Target, a TonB family protein from Pandoraea (possibly a single domain of it): MKLDDDKLATVFCQTPKPIYPREWADAGERGVVKILLVVSASEGVVDAKVEKSSGFSRLDAVALASAKTVRCEVKGDASPVQRFAVSMPMTFDFQ

Starting binder, a 112-residue nanobody numbered sequentially along its chain: EVQLVESGGGLVQAGGSLRLSCVASGITLENKILAWYRQPPGNERDWVATIILETVFYADSVKGRFTVSRDNAKNTLYLQMNSLEPEDTATYYCWDNSSNIWGQGTLVTVSS

The predicted pose of the binder on its target:
Amino acid sequence: MKLDDDKLATVFCQTPKPIYPREWADAGERGVVKILLVVSASEGVVDAKVEKSSGFSRLDAVALASAKTVRCEVKGDASPVQRFAVSMPMTFDFQ
Amino acid sequence: EVQLVESGGGLVQAGGSLRLSCVASGITLENKILAWYRQPPGNERDWVATIILETVFYADSVKGRFTVSRDNAKNTLYLQMNSLEPEDTATYYCWDNSSNIWGQGTLVTVSS
């Protein structure tokens, strides 16, 4: 949005690496889940939803639950209550 | 210090039921990814079930017989085991994803 060009902010979120059962790996479940986060400086992660499924519901569930615990930093001139959308891919690859 | 303590194991006849408890201290279980595993005698630890928020995923071998629930007020994870079979004999462990902490286990023996 052009009206916000003077308010520069950087959002950085640390992606967790959740541990999950070997049995899911043995079943061949792998892929990438994209989680859409809504964050602000004052509230942290306000909302999280699956933006793109891995194709496996339980991988998606782990990714979503882990995303709700993510710590994000908002640096710059943004109001503490200003909300940002962040796309966070989480990879499940058992080799 | 995060600790998980399982209880409720014992000797039970085939077809019977048991309820295991996992009480947590040093961590709040609400909204955590939690699981039950079991280790049959002389075998590797096998996955039983995982609870994520209000959804539970079960291993095929226990579906329809086992139920996981969480009591946030008591900070306790439960495993209700019905229609027990001798193959269910194992030491049962609870596990917390965020801390990667295991309990000490509780032994369940199912006799024929």

The site comprised a target loop carrying Ile19 and Pro21, together with neighboring helical surface. In the starting complex, binder Trp47 lay against target Pro21, Glu23 and Trp24, and binder Glu44 formed a salt bridge with target Arg22. The binder's CDR1 and CDR2 covered target Arg58, Ala61, Val62 and Ala65, while CDR3 met Ile19. All structures and binding outcomes described here were computed, and none was measured. Each design was compared with the parent sequence, the best one found up to that point.

The first design changed asparagine 97 to phenylalanine in CDR3, where the asparagine had hydrogen-bonded to the backbone of target Ile19. Predicted affinity fell, and the binder could not be placed reliably. A phenyl ring cannot form that bond, which probably left the target loop without a polar partner.

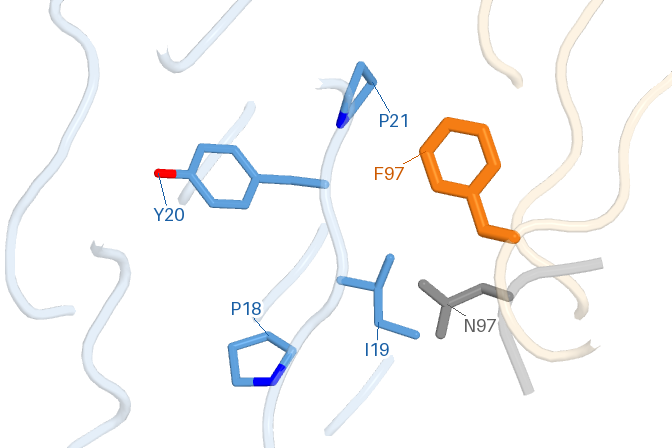
Asparagine 97 to phenylalanine near target Pro18, Ile19, Tyr20 and Pro21, with the old side chain in gray, the new one in orange and target residues in blue. Throughout, dashed lines are the polar contacts of just the one model drawn; the discussion ignores those that don't recur across predictions.

In CDR2, the mutation of phenylalanine 57 to asparagine replaced a ring that rested on target Arg58 and Ala61. The modelled interface deteriorated, and its geometry became uncertain. A small amide would be expected to cover this helical surface less well than a broad nonpolar ring.

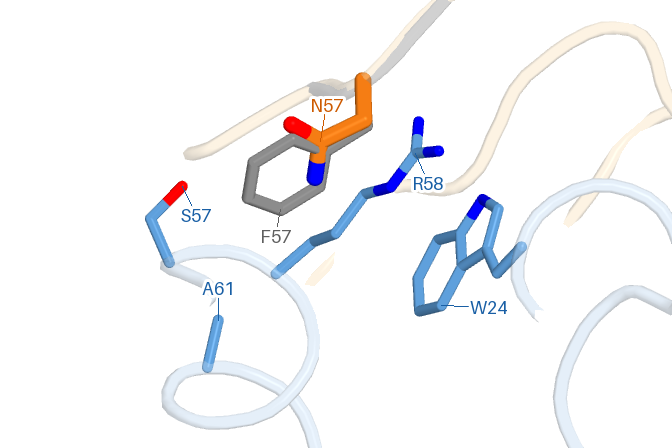
Phenylalanine 57 to asparagine, overlaid on the parent's pose, with target Trp24, Arg58 and Ala61.

The next design combined threonine 50 to serine, isoleucine 52 to tyrosine and asparagine 97 to tyrosine. Thr50 had grazed target Pro21 and Trp24, Ile52 had lain against Ala61 and Val62, and Asn97 had bonded to the Ile19 backbone. Predicted binding was weaker, with no dependable pose. The two large rings may have crowded the interface, although the three effects could not be separated.

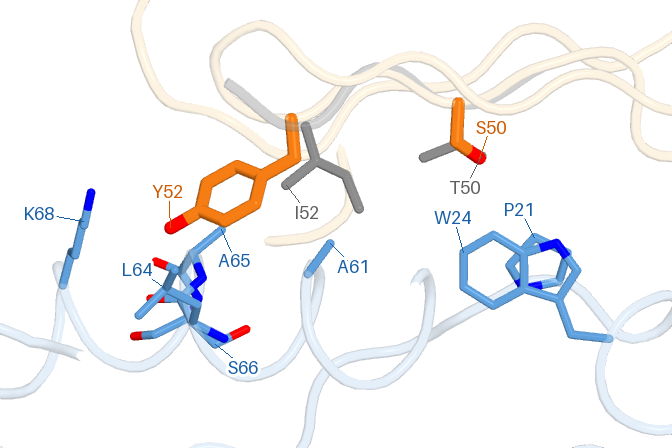
Isoleucine 52 to tyrosine and threonine 50 to serine, overlaid on the parent's pose, with target Pro21, Trp24, Ala61 and Ala65.

Changing alanine 59 to serine altered a CDR2 residue that had no lasting contact with the target. Predicted affinity was essentially unchanged, and the mutation was not kept. The serine also stayed clear of the target, and binder Asn100 lost its contact with Ile19 at no evident cost.

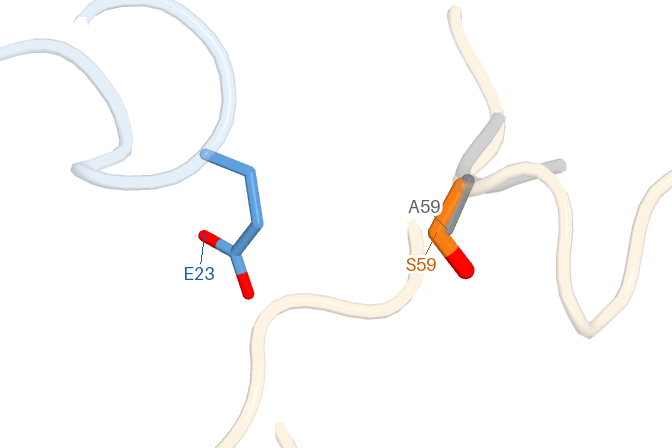
Alanine 59 to serine, shown with target Glu23.

The mutation of tryptophan 95 to asparagine removed a CDR3 ring that sat against target Ile19. The modelled interface held about steady, and the starting sequence remained the parent. Asn95 made no persistent contact, but binder Asn97 now leaned on Ile19 and may have offset the loss.

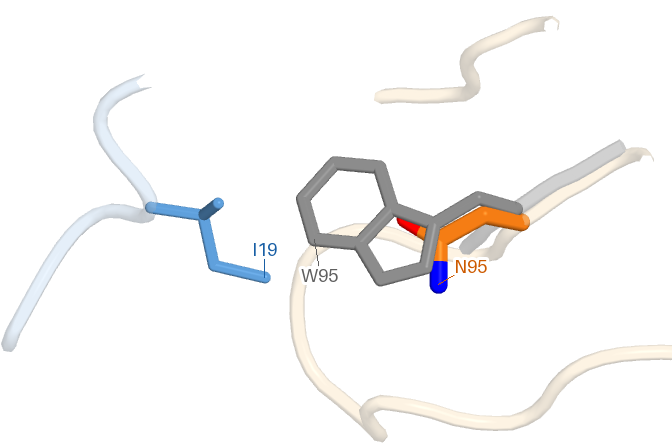
Tryptophan 95 to asparagine, shown with target Ile19.

Isoleucine 33 to leucine, valine 56 to threonine and asparagine 100 to aspartate were then introduced together. Ile33, in CDR1, had contacted target Val62 and Ala65, Val56 had no steady contact, and Asn100 had touched Ile19. Predicted affinity rose, and this design became the parent sequence.

The binder shifted on the target. Leu33 met Ile19 and Ser66, Asp100 formed a salt bridge with Lys17, and Thr56 stayed out of contact. Binder Trp47 gained Ile19 and lost Glu23, while Ile52 moved from Ala61 and Val62 to Ala65 and Ser66. The charge pairing and the differently branched leucine were both plausible contributors, but neither was tested alone.

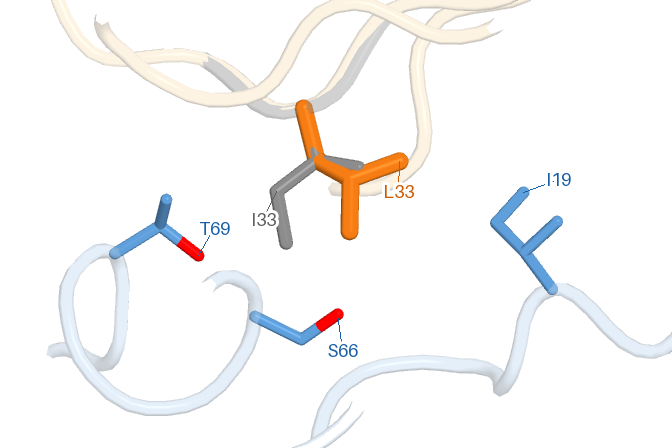
Isoleucine 33 to leucine, with the earlier binder overlaid on the new pose, beside target Ile19, Ser66 and Thr69.

On this parent, the change of alanine 35 to isoleucine enlarged a CDR1 residue that only brushed target Ile19. Predicted binding was much weaker, and no reliable complex emerged. The space beside Ile19 probably had room for a methyl group but not for a branched side chain.

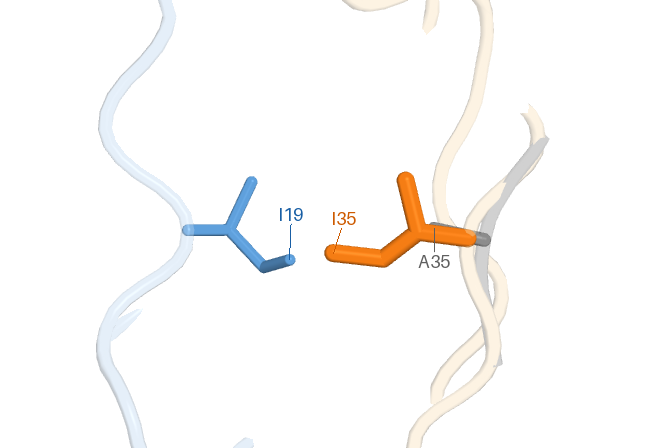
Alanine 35 to isoleucine, overlaid on the parent's pose, with target Ile19.

Changing phenylalanine 57 to tyrosine added a hydroxyl to the ring that now covered target Ala61, Val62 and Ala65. Predicted affinity fell sharply, leaving the binder's position in doubt. The hydroxyl may have clashed or been buried without a hydrogen-bonding partner. Together with the asparagine result, this suggested that the position needed a fully nonpolar side chain.

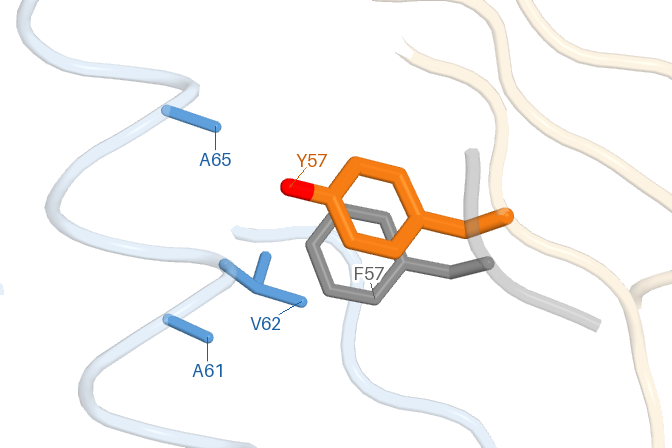
Phenylalanine 57 to tyrosine, shown with target Ala61, Val62 and Ala65.

Another design joined phenylalanine 57 to tyrosine with asparagine 97 to aspartate and aspartate 100 to valine. Phe57 had covered the same helical patch, Asn97 had rested on target Lys17 and bonded to its backbone, and Asp100 had paired with that lysine's charge. The modelled interface deteriorated severely, and no pose could be trusted. Tyr57 alone had caused a large predicted loss, so little could be concluded about the two CDR3 mutations.

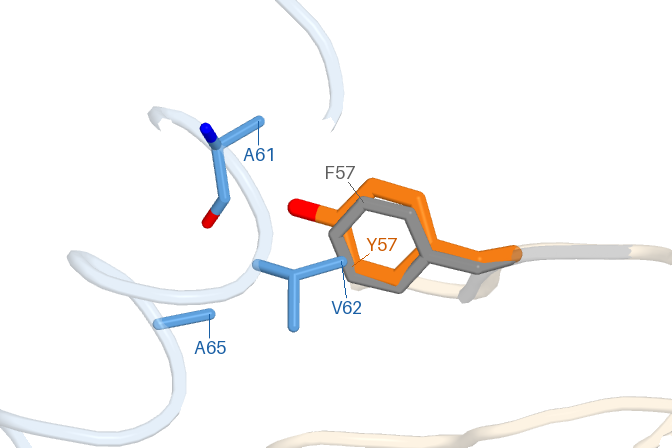
Phenylalanine 57 to tyrosine in the triple mutant, overlaid on the parent's pose, with target Ala61, Val62 and Ala65.

The mutation of alanine 59 to asparagine affected a residue that, in this parent, lay just within reach of target Glu23. Predicted binding became far weaker, without a well-defined complex. Serine had been tolerated in the starting pose, so the larger amide may have lacked room after the shift, though so faint a contact did not explain the size of the loss.

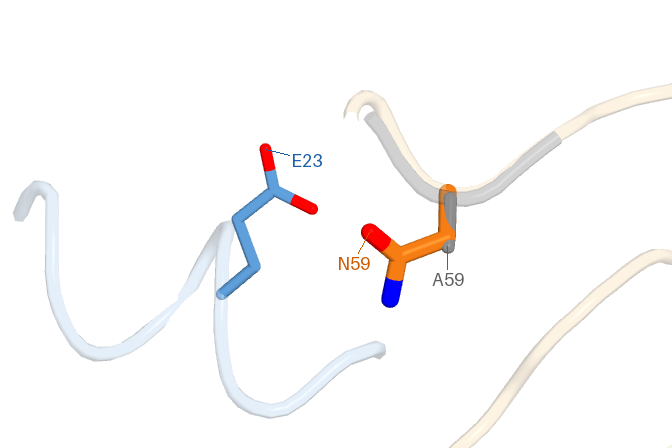
Alanine 59 to asparagine, shown with target Glu23.

In CDR2, the change of leucine 53 to phenylalanine replaced a side chain lying against target Lys68 and Thr69. Predicted affinity fell. Phe53 retained only Lys68, and the salt bridge between binder Asp100 and target Lys17 disappeared. The bulkier ring may have nudged the binder into a poorer fit.

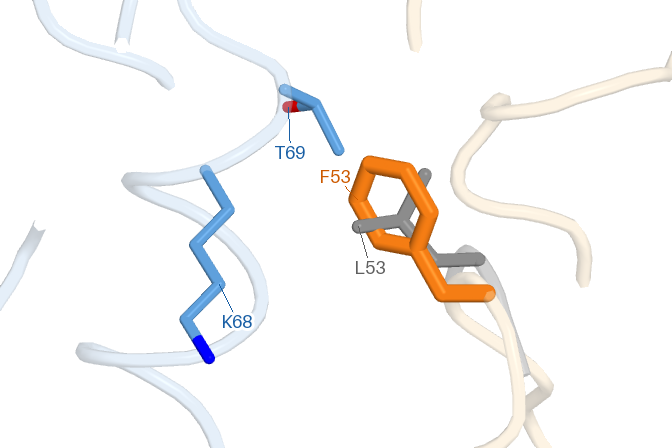
Leucine 53 to phenylalanine, shown with target Lys68 and Thr69.

Asparagine 31 to threonine, isoleucine 52 to valine and aspartate 100 to tyrosine were tested as a set. Asn31 had skimmed target Thr69, Ile52 had contacted Ala65 and Ser66, and Asp100 had held the salt bridge to Lys17. The modelled interface deteriorated. Thr31 still skimmed Thr69, the shorter Val52 kept only Ala65, and Tyr100 lay against Lys17 with no charge to offer, while binder Asn97 no longer rested on that lysine. Reduced packing, the lost charge pair or both could have been responsible.

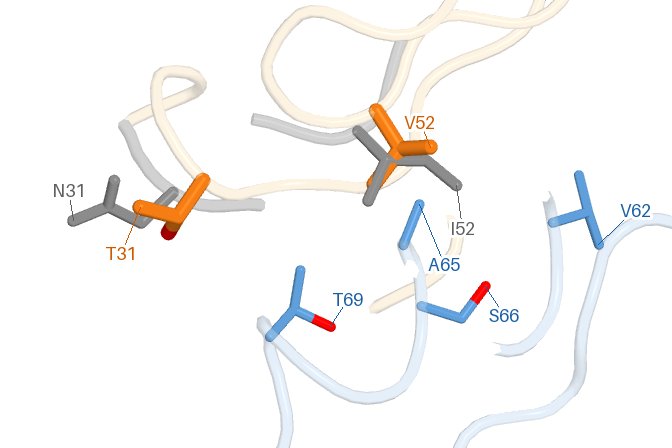
Isoleucine 52 to valine and asparagine 31 to threonine, shown with target Val62, Ala65, Ser66 and Thr69.

The mutation of leucine 53 to proline again replaced the side chain that met target Lys68 and Thr69. Predicted binding was much stronger, and this design became the parent sequence.

Pro53 itself made only glancing contact with Ala65, but its neighbors rearranged. Binder Lys32 gained Thr69, and Leu33 gained Val62 and Ala65 while leaving Ile19. Binder Ile52 lost Ser66, and Phe57 lost Ala65. Proline is compact and restricts the backbone, so it may have steadied CDR2 and let CDR1 settle onto the helix. That reading also fitted the predicted loss with the larger phenylalanine.

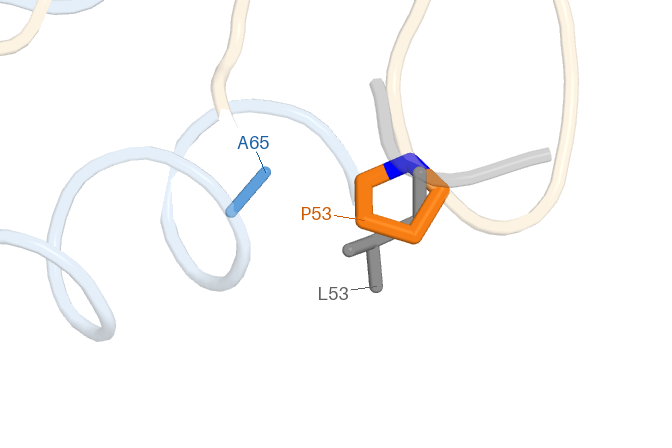
Leucine 53 to proline, with the earlier binder overlaid on the new pose, beside target Ala65.

Changing threonine 55 to glutamate placed a charge at a CDR2 position that had no regular target contact. Predicted affinity stayed about level, and the parent sequence was retained. Glu55 grazed Ala61 and formed no salt bridge, while binder Leu33 lost Ser66 and Phe57 lost Ala61. The position was probably exposed enough to accept a charge without benefiting from it.

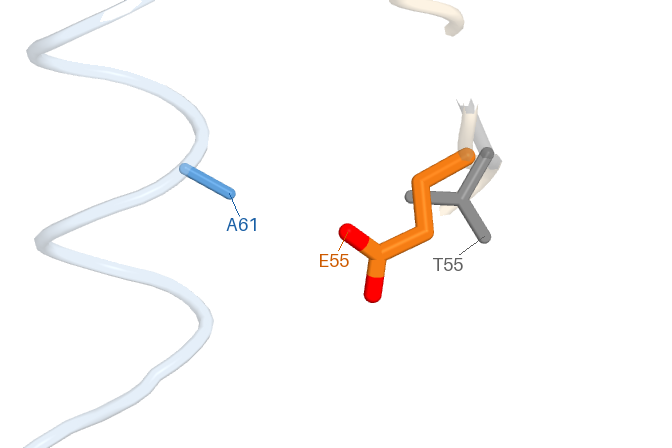
Threonine 55 to glutamate, shown with target Ala61.

A further design combined lysine 32 to histidine, leucine 33 to tyrosine and isoleucine 52 to phenylalanine. Lys32 had rested on target Thr69, Leu33 on Val62, Ala65 and Ser66, and Ile52 on Ala61 and Ala65. Predicted affinity fell steeply, and the binder had no credible placement. Three rings probably overfilled a closely fitted surface, but no single one could be blamed.

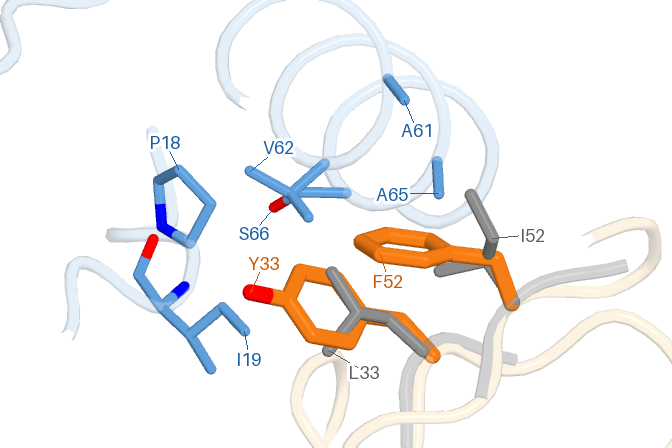
Leucine 33 to tyrosine and isoleucine 52 to phenylalanine, overlaid on the parent's pose, with target Ile19, Ala61, Val62, Ala65 and Ser66.

Lysine 32 to histidine was also combined with proline 53 to aspartate and aspartate 100 to asparagine. Lys32 had contacted target Thr69, Pro53 had lightly touched Ala65, and Asp100 no longer had a steady partner in this parent. The modelled interface deteriorated greatly, and its arrangement was unresolved. Aspartate may have loosened CDR2 and put a charge beside a nonpolar surface, although His32, shared with the preceding design, could also have been responsible.

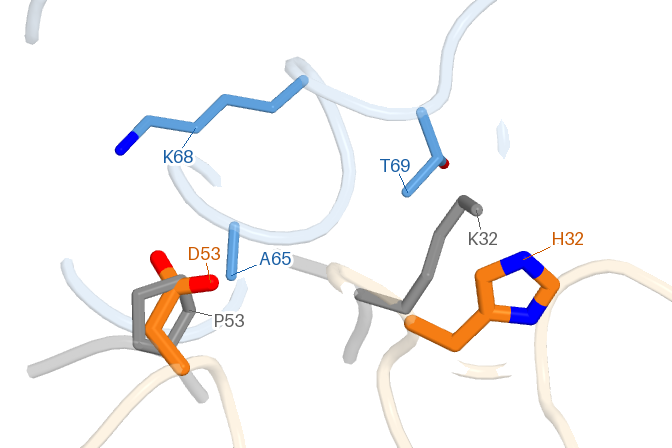
Proline 53 to aspartate and lysine 32 to histidine, shown with target Ala65, Lys68 and Thr69.

The best design overall carried isoleucine 33 to leucine, leucine 53 to proline, valine 56 to threonine and asparagine 100 to aspartate. Its interface was modelled with confidence, and its predicted binding was far stronger than that of the starting nanobody.

Final sequence: EVQLVESGGGLVQAGGSLRLSCVASGITLENKLLAWYRQPPGNERDWVATIIPETTFYADSVKGRFTVSRDNAKNTLYLQMNSLEPEDTATYYCWDNSSDIWGQGTLVTVSS

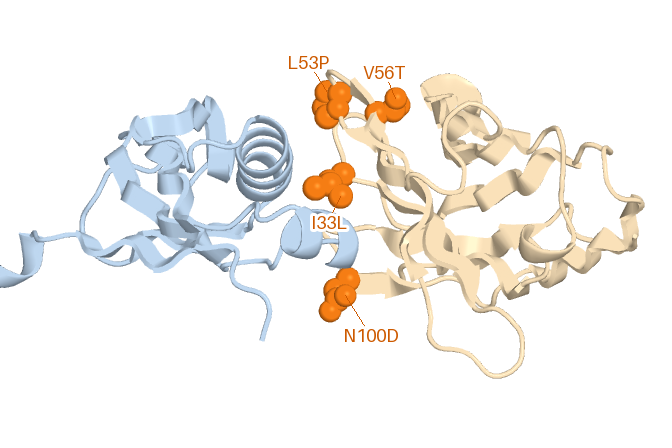
The whole final complex, with the target in pale blue, the binder in pale orange and side chains that differ from the start as orange spheres.

The predictions favored close nonpolar packing on the target's helical face. Binder Leu33 covered Val62, Ala65 and Ser66, Ile52 covered Ala61 and Ala65, and Lys32 rested on Thr69. Medium aliphatic side chains appeared to suit positions 33 and 52. Position 57 favored phenylalanine, which spanned target Trp24, Arg58, Ala61 and Val62. Proline at 53 gave the only predicted gain traceable to one mutation, apparently by shaping the surrounding contacts.

On the other side of the site, binder Trp47 covered target Ile19, Pro21, Glu23 and Trp24. Binder Thr50 and Trp95 also met Ile19, although Trp95 had been replaceable in the starting pose. Position 97 favored asparagine, which hydrogen-bonded to target Ser66 and the Lys17 backbone. Charge pairing seemed less important, since the salt bridges from Glu44 and Asp100 were absent from the final model, and binder Asp60 made a backbone hydrogen bond with target Glu23 despite their like charges.

The predictions argued against polar groups at position 57, aromatic rings at 53 or 97, and side chains as large as isoleucine at 35 or asparagine at 59. Rings at 32, 33 and 52 were also disfavored, though only in combination with other mutations. Overall, the models favored a compact, mostly nonpolar surface against the helix, with a small hydrogen-bonding side chain beside the target loop.